Reading an antibody interface, round by round

The target is a glycosyltransferase 28 domain-containing protein from Gammaproteobacteria, possibly just one domain of it, and the binder is an antibody Fv.

Target sequence: MIFVTVGTYNFDILIMQIDKLVGEGFFTGEKVLCQIGSGEYEPKNCEYIRYADSLQSFYDDADFIICHGGTGSTSDCIRKEKPFISVANVALTDNHQTEFLNALSSEIEFIWTDDPEKIVTLYELAKTKVSLNKIDTLFDDLNVFIAR

Starting design: VH: QVQLQQSDAELVKPGASVKISCKASGYTLTYFPIHWAKQKPEQGLEWIGYIRPRKDDTKYNEKFKGKATLTADKSSSTAYMQLNSLTSEDSAVYFCKRGNYEHWGQGTTLTVSS VL: DIQMTQSPASLSVSVGETVTITCRASENIGARLAWYQQKQGKSPQLLVYAADDLKDGVPSRFSGSGSGTQYSLKINSLQSEDFGSYYCQHYYDTPFTFGGGTRLEIK

Backbone model:
């Protein structure tokens, strides 16, 4: 299963791109589930949910994850050693996701982008990239730094 | 530009085999499945199956299992369909297509004649 | 297997008329349906995908509609270049079956 998660906010440009790729057959033979948050776009070619009490079972069931660039979602993918792409939601008011992903990428090798159209070219590479799980102390330090 | 270039028309005898090629350009072959379809003269289209070149796995319409074999060569960006034990019922135009609905090859005419 | 019943099988119409072609699926296909135009001796060309999304560059006189098991392609104000055969195909679950086709001819 491929699990796509956007958190609580609108990330329609990501969900629209995923739905387009499902429709075109990029993910043929794979089940795709989108967690779309407060988004207005509802996928036509795959299943979706808006919110869940916990996303942990979806992460555990996933063979690949496409997540928004939030600290929680990105750190969960790395801790669980899942192949993933983190996509910065540049339309958010403060746009801290790009800053976070830039800072994290200087410490740990992982695949990220601020352009959902790049998923096509990054997907194959991201399937082979699994970070070592020493990230817990780094995320704790980054979370304390950002909160200040 | 995405393009699928198919091999030339074939004239073959009953009982023979043929291998039709579909060369992809303008994108990376492993990004999408290659589908194949059959069209007899003045008749409709039939879906044969697909190959996912990335995983080298296939799905077939049950009607074509044993008749068609789908393969792909990543290094040449080419998908292939082999048709076995040919009869006059296999005379048709065969198309390849990238993904679910867009970018068709030009078609390959197969004539099986005694 | 999901069967696609396309009608009419053929249609003779004049330029300027409005044409509707239908496809009925034996099961719900979730709008995962494409419409193709095929000129004699050519490969099929995509008109509509996802039941109602018009491919870029296709004239706006073409439109798709439908949901569940019932789908239609409509051609408003038919032009002389619109002759040929039309096919629907679902891409919901394998086998990805086609409709039987509609031959559109000038009266």
């Amino acid at each position: 299963m491929i699990f796509v998660t956007v958190g609580t906010y609108n990330f329609d440009i990501l969900i629209m791109q995923i739905d387009k790729l499902v429709g075109e057959g990029f993910f043929t033979g794979e089940k795709v589930l989108c967690q779309i948050g407060s988004g207005e776009y509802e996928p036509k070619n795959c299943e979706y949910i808006r919110y869940a009490d916990s996303l942990q079972s979806f992460y555990d069931d996933a063979d690949f994850i496409i997540c928004h660039g939030g600290t929680g979602s990105t750190s969960d993918c790395i801790r669980k050693e899942k192949p993933f792409i983190s996509v910065a939601n540049v339309a958010l008011t403060d746009n801290h996701q790009t800053e976070f992903l830039n800072a994290l990428s200087s410490e740990i090798e992982f695949i990220w982008t601020d352009d959902p159209e790049k998923i096509v070219t990054l997907y194959e590479l991201a399937k082979t990239k699994v970070s070592l799980n020493k990230i817990d102390t780094l995320f704790d330090d980054l979370n304390v730094f950002i909160a200040r | 530009q995405v393009q699928l270039q198919q091999s030339d028309a074939e004239l073959v005898k009953p009982g023979a085999s043929v291998k039709i090629s579909c060369k992809a350009s303008g994108y990376t072959l492993t990004y999408f499945p290659i589908h194949w379809a059959k069209q007899k003269p003045e008749q409709g289209l039939e879906w044969i199956g697909y190959i996912r070149p990335r995983k080298d796995d296939t799905k077939y319409n049950e009607k074509f299992k044993g008749k068609a074999t789908l393969t792909a060569d990543k290094s040449s960006s080419t998908a292939y369909m082999q048709l076995n034990s040919l009869t006059s019922e296999d005379s048709a135009v065969y198309f390849c297509k990238r993904g679910n609905y867009e970018h068709w090859g030009q078609g390959t005419t197969l004539t099986v004649s005694s | 297997d999901i069967q696609m019943t396309q009608s009419p099988a053929s249609l003779s119409v004049s330029v300027g008329e409005t044409v509707t072609i239908t496809c009925r699926a034996s099961e719900n296909i979730g709008a995962r349906l494409a419409w193709y135009q095929q000129k004699q001796g050519k490969s099929p060309q995509l008109l509509v995908y996802a039941a109602d999304d018009l491919k870029d560059g296709v004239p706006s006189r073409f439109s798709g509609s439908g949901s569940g098991t019932q789908y239609s392609l409509k051609i408003n104000s038919l032009q002389s270049e619109d002759f040929g055969s039309y096919y629907c195909q679902h891409y919901y679950d394998t086998p990805f079956t086609f409709g039987g086709g509609t031959r559109l001819e000038i009266k």

Binder residues carry H: for the heavy chain or L: for the light chain, and unprefixed residues belong to the target. Numbering runs sequentially along each chain rather than following an antibody scheme.

The site centers on a helix end and the following loop, from Gly23 to Glu30. It is flanked by a helix bearing Val120, Glu124 and Lys127, and by a loop bearing Lys44 and Asn45. The heavy chain covers the center and the flanking helix, while the light chain meets the second loop.

Every structure and outcome here is a computed prediction, with no laboratory measurement behind it. Each round modifies the incumbent, the best design so far, and is judged against it.

Round 1. What happens when H:Phe32→Leu, H:Tyr50→Phe and H:Arg54→Tyr are made together? H:Phe32 rests on Glu24, Gly25 and Phe26, and H:Tyr50 on Thr28. H:Arg54 lies against Tyr123 and forms a salt bridge with Glu124, close to the like-charged Lys127. Result: The variant scores far below the starting design, which stays. No reliable binding arrangement emerges, so we cannot read new contacts or blame any one substitution.

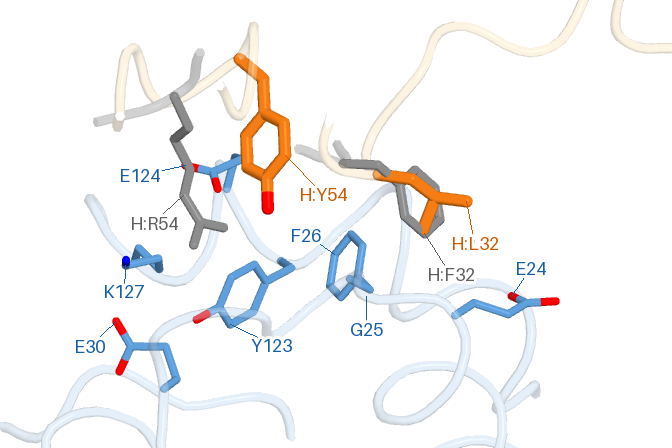
H:Arg54→Tyr and H:Phe32→Leu near Glu24, Phe26 and Glu124, with old side chains gray, new ones orange and target residues blue. The close-ups each come from a single predicted structure, whose polar contacts are dashed; the description keeps to bonds found in a majority of the models.

Round 2. What about H:Phe32→Tyr alone, adding a hydroxyl to the CDR-H1 ring that lies over Glu24, Gly25 and Phe26? Result: This is a better predicted binder and becomes the incumbent. The ring keeps its packing and adds a hydrogen bond to Glu24. The likely lesson is that a ring next to a carboxylate can profit from carrying a donor.

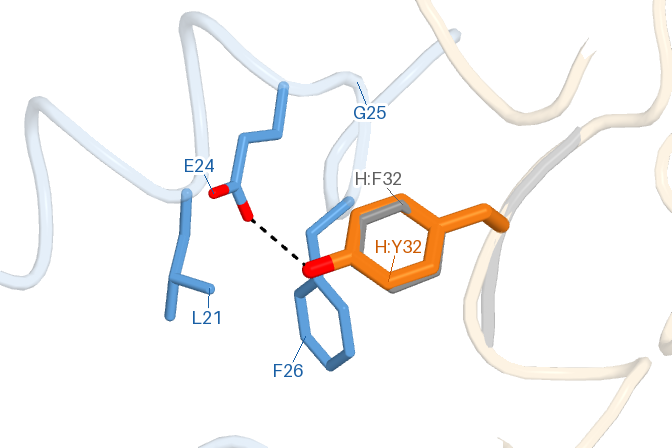
H:Phe32→Tyr beside Leu21, Glu24, Gly25 and Phe26.

Round 3. How does the design respond to H:Leu29→Phe, H:Lys55→Arg and L:Thr94→Val? Only H:Lys55 has steady target contacts, pairing with Glu30 while sitting near Lys127. Result: The trio scores above the incumbent and is carried forward. H:Arg55 lacks the Glu30 salt bridge and remains near Lys127, and the other two still make no lasting contact. Elsewhere, H:Asn100 gains a hydrogen bond to the Val22 backbone, L:Ala50 meets Lys44, and L:Tyr91 hydrogen-bonds to Asn45. The Fv may have settled into a closer fit, though no single substitution can claim the credit.

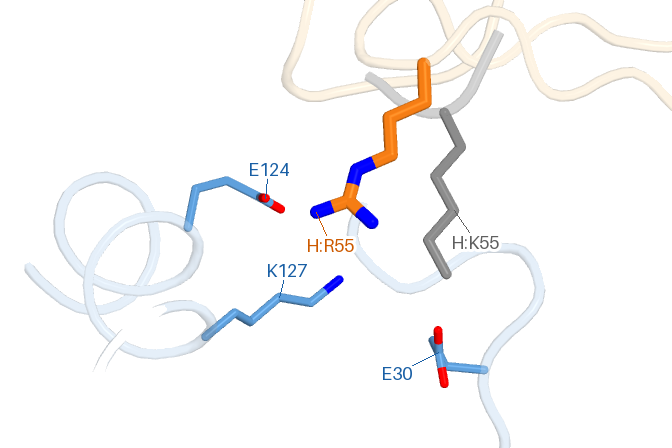
H:Lys55→Arg with Glu30, Glu124 and Lys127.

Round 4. What does L:Ala31→Lys do at a CDR-L1 position with no steady hold on the target? Result: It makes a poorer predicted binder and is set aside. The new lysine only grazes Lys44. Bringing two positive charges together could be costly, but so faint a contact is weak evidence for that.

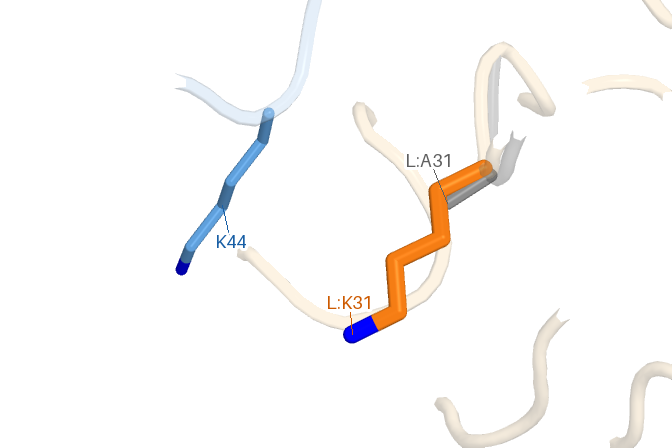
L:Ala31→Lys and the target's Lys44.

Round 5. Suppose we make H:Arg55→Ser and H:Gly99→Ser? The arginine sits near Lys127, and the glycine, in CDR-H3, just brushes Glu24. Result: The pair falls far below the incumbent, with no dependable pose, and is dropped. Glycine allows backbone shapes that serine disfavors, so CDR-H3 may be disturbed, but losing the arginine could matter just as much.

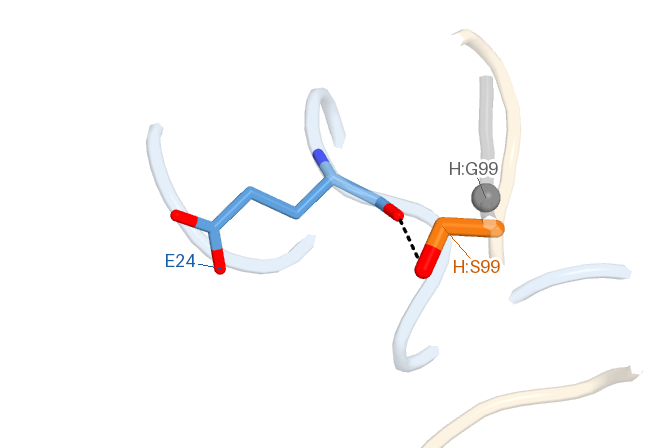
H:Gly99→Ser next to Glu24.

Round 6. What if L:Ala31→Lys comes with L:Tyr92→Lys? Neither old residue touches the target consistently. Result: Together they give a better predicted binder, our new incumbent. L:Lys31 now lies against Lys44, while L:Asp53 loses its packing there but keeps its salt bridge. Comparison with round 4 points to L:Lys92 as the difference, at least alongside L:Lys31. Yet it makes no steady target contact, so the contacts leave its contribution unexplained.

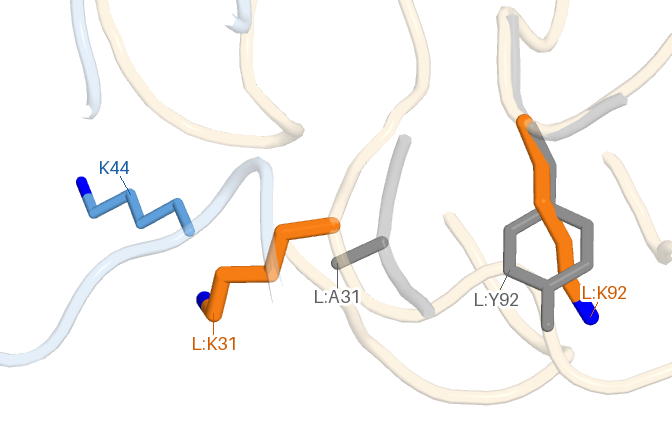
L:Ala31→Lys and L:Tyr92→Lys, shown with Lys44.

Round 7. Where do H:Tyr31→Asn, H:Asn100→Ser and L:Asp53→Gln take us? H:Tyr31 covers Phe26 and Val120, and L:Asp53 pairs with Lys44. H:Asn100 nestles against Gly23 and Glu24 and hydrogen-bonds to the backbone from Val22 through Glu24. Result: The prediction is much poorer, and the incumbent holds. H:Asn31 reaches Phe26 but not Val120, and H:Ser100 keeps only the bond to Gly23. L:Gln53 touches Lys44 without a charge to pair with it, and L:Lys31 and L:Asp52 lose their contacts there too. Thinning three parts of the interface at once probably explains the drop, in unknown shares.

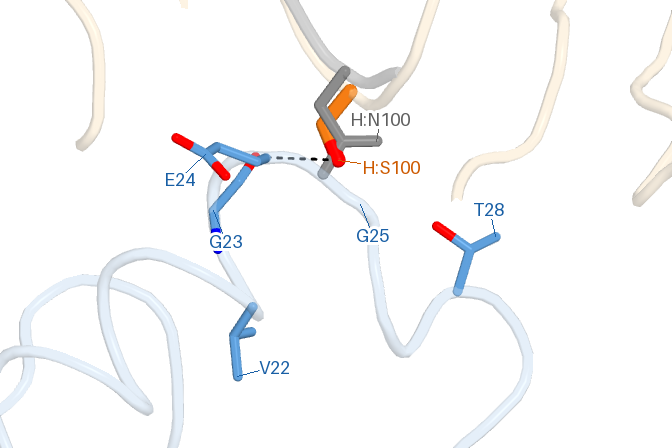
H:Asn100→Ser beside Val22, Gly23 and Glu24.

Round 8. What follows from H:Tyr50→Leu, which exchanges the CDR-H2 ring resting on Thr28 for a branched aliphatic chain? Result: This variant scores far below the incumbent and is discarded. Leucine still touches Thr28, so the contact alone does not explain the loss. Tyrosine's reach, flat shape or polar tip may provide a fit that leucine cannot.

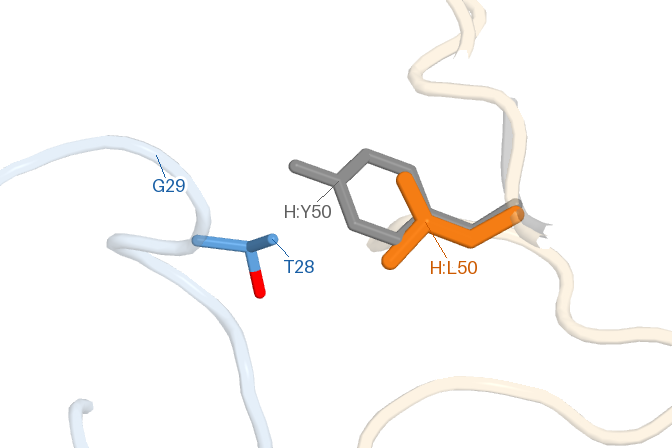
H:Tyr50→Leu with Thr28 and Gly29.

Round 9. How about H:Arg54→Asn, putting a neutral amide where arginine packs against Glu124 and forms a salt bridge with it? Result: The two designs are about level, and the incumbent keeps its place. Asparagine hydrogen-bonds to Glu124, which suggests that a polar partner suffices here even without a positive charge.

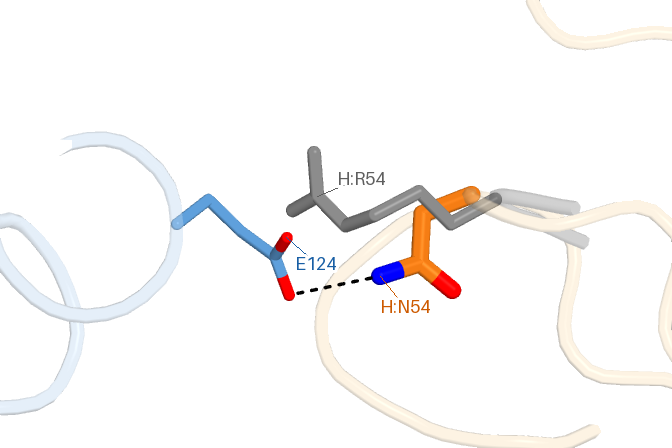
H:Arg54→Asn facing Glu124.

Round 10. And L:Lys31→Phe, swapping the lysine that lies along Lys44 for an aromatic ring? Result: Predicted binding is essentially unchanged, so the lysine stays. Phenylalanine also leans on Lys44, and L:Ala50 gains a backbone hydrogen bond to that residue. Either side chain can apparently lie along the hydrocarbon stem of Lys44, and charge at this position seems to matter little in this design.

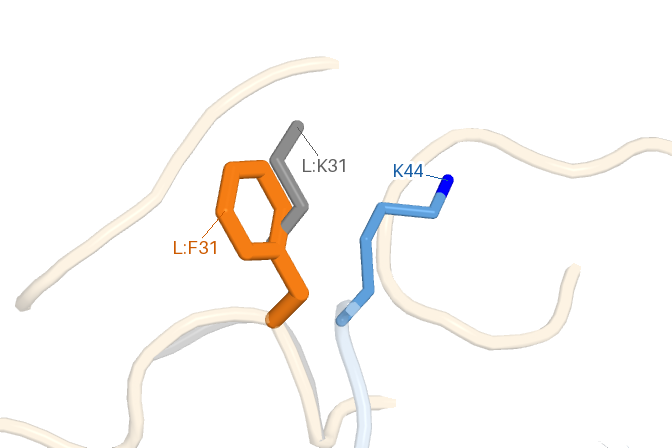
L:Lys31→Phe alongside Lys44.

Round 11. What comes of H:Tyr50→Phe alone, keeping the ring on Thr28 and removing its hydroxyl? Result: Phenylalanine scores below the incumbent and is not kept, though the loss is smaller than with leucine. It still packs against Thr28. Both ring and hydroxyl thus appear to contribute, although no hydrogen bond to the target accounts for the hydroxyl's value.

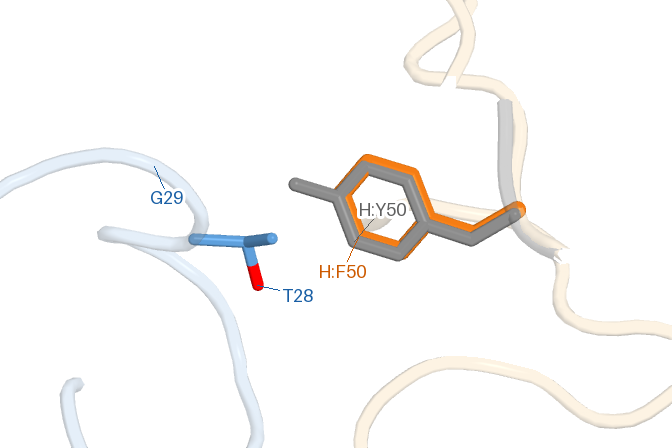
H:Tyr50→Phe with Thr28 and Gly29.

Round 12. How do H:Tyr31→Gly, H:Tyr32→His and H:Arg55→Tyr fare? H:Tyr31 spans Phe26 and Val120, while H:Tyr32 covers Glu24 through Phe26 and bonds to Glu24. In this incumbent, H:Arg55 forms a salt bridge with Glu124, still near Lys127. Result: We get a far poorer predicted binder and keep none of them. Glycine scarcely reaches Phe26, histidine retains the Glu24 bond but leaves Gly25, and H:Tyr55 rests on Lys127 with no salt bridge. H:Arg54 picks up contacts with Phe26 and Tyr123, but H:Arg52, L:Lys31 and L:Arg32 lose their packing on Thr28, Lys44 and Asn45, respectively. Reduced aromatic cover and the missing charge pair are both plausible causes.

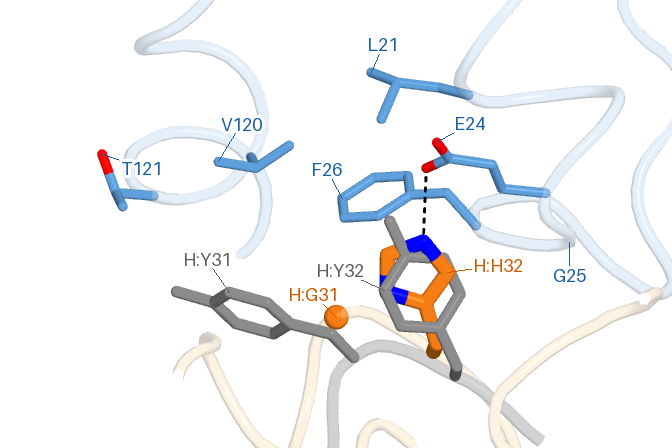
H:Tyr32→His and H:Tyr31→Gly near Glu24, Gly25, Phe26 and Val120.

Round 13. What should we expect of H:Tyr31→Trp, H:Arg54→Tyr and L:Asp52→Ile? The tyrosine sits on Phe26 and Val120, and the other two form salt bridges with Glu124 and Lys44, respectively. Result: The combination lands far below the incumbent, which remains. Tryptophan adds contact with Thr121 and a hydrogen bond to the Val120 backbone, and H:Arg52 gains one to the Phe26 backbone. However, H:Tyr54 merely touches Glu124, L:Ile52 has no steady contact, and the three packing contacts of H:Arg52, L:Lys31 and L:Arg32 vanish again. Local gains may be outweighed by lost polar partners, or the larger ring may itself shift the fit.

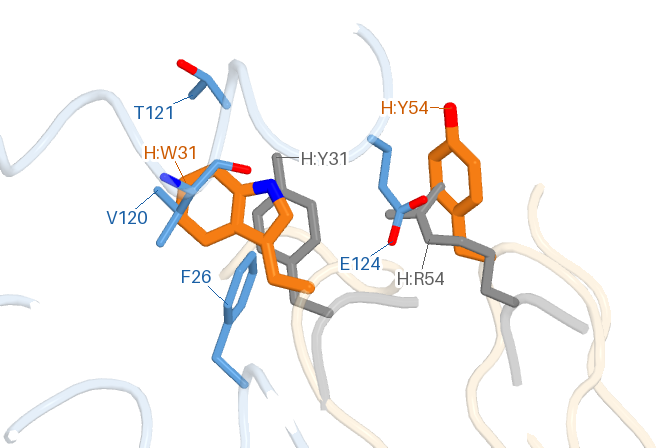
H:Tyr31→Trp and H:Arg54→Tyr with Phe26, Val120, Thr121 and Glu124.

Round 14. What happens with H:Asn100→Lys and L:Ala50→Asp? The asparagine bonds to the backbone from Val22 through Glu24, and the alanine lies against Lys44. Result: This is a much poorer predicted binder, with no trustworthy pose, and it is rejected. The new charges look complementary to Glu24 and Lys44, but lysine may be too long to reproduce the amide's bonds, or aspartate may crowd L:Asp52 and L:Asp53. We cannot separate these possibilities.

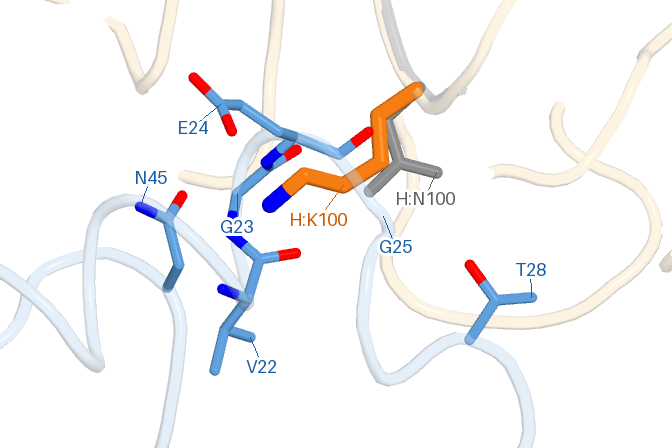
H:Asn100→Lys, laid onto the earlier design's pose, near Val22, Gly23 and Glu24.

The best design overall comes from round 6. It carries H:Leu29→Phe, H:Phe32→Tyr, H:Lys55→Arg, L:Ala31→Lys, L:Tyr92→Lys and L:Thr94→Val, and it scores far above the start, with a confidently predicted interface.

Final design: VH: QVQLQQSDAELVKPGASVKISCKASGYTFTYYPIHWAKQKPEQGLEWIGYIRPRRDDTKYNEKFKGKATLTADKSSSTAYMQLNSLTSEDSAVYFCKRGNYEHWGQGTTLTVSS VL: DIQMTQSPASLSVSVGETVTITCRASENIGKRLAWYQQKQGKSPQLLVYAADDLKDGVPSRFSGSGSGTQYSLKINSLQSEDFGSYYCQHYKDVPFTFGGGTRLEIK

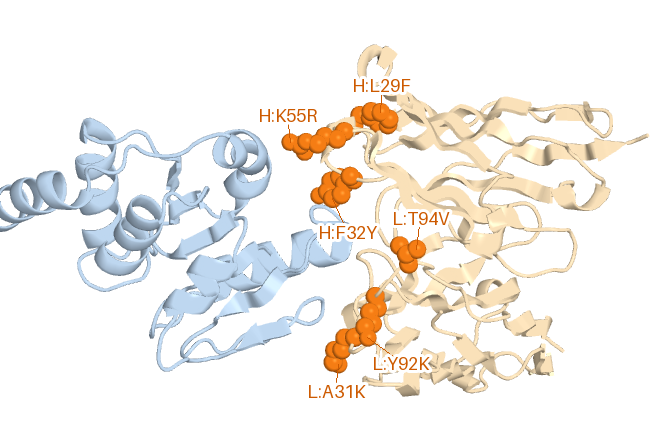
The whole final complex, with the target pale blue, the binder pale orange and side chains that differ from the start as orange spheres.

So what does this target want? The clearest predicted preferences are for two tyrosines: H:Tyr32, covering Glu24 through Phe26 while bonding to Glu24, and H:Tyr50 on Thr28. On the weaker evidence of combined substitutions, the predictions also favor H:Tyr31 across Phe26 and Val120, a compact amide at H:Asn100 against the helix end, flexible H:Gly99, H:Arg55 near Glu124, and acidic L:Asp52 and L:Asp53 around Lys44. L:Lys92 helps alongside L:Lys31 for reasons the contacts do not reveal.

There is latitude at H:54, where arginine or asparagine can partner Glu124, and at L:31, where lysine or phenylalanine can lie along Lys44. The predictions argue against replacing H:Tyr50 with leucine or phenylalanine, shrinking the CDR-H1 rings together, or giving up several polar contacts at once.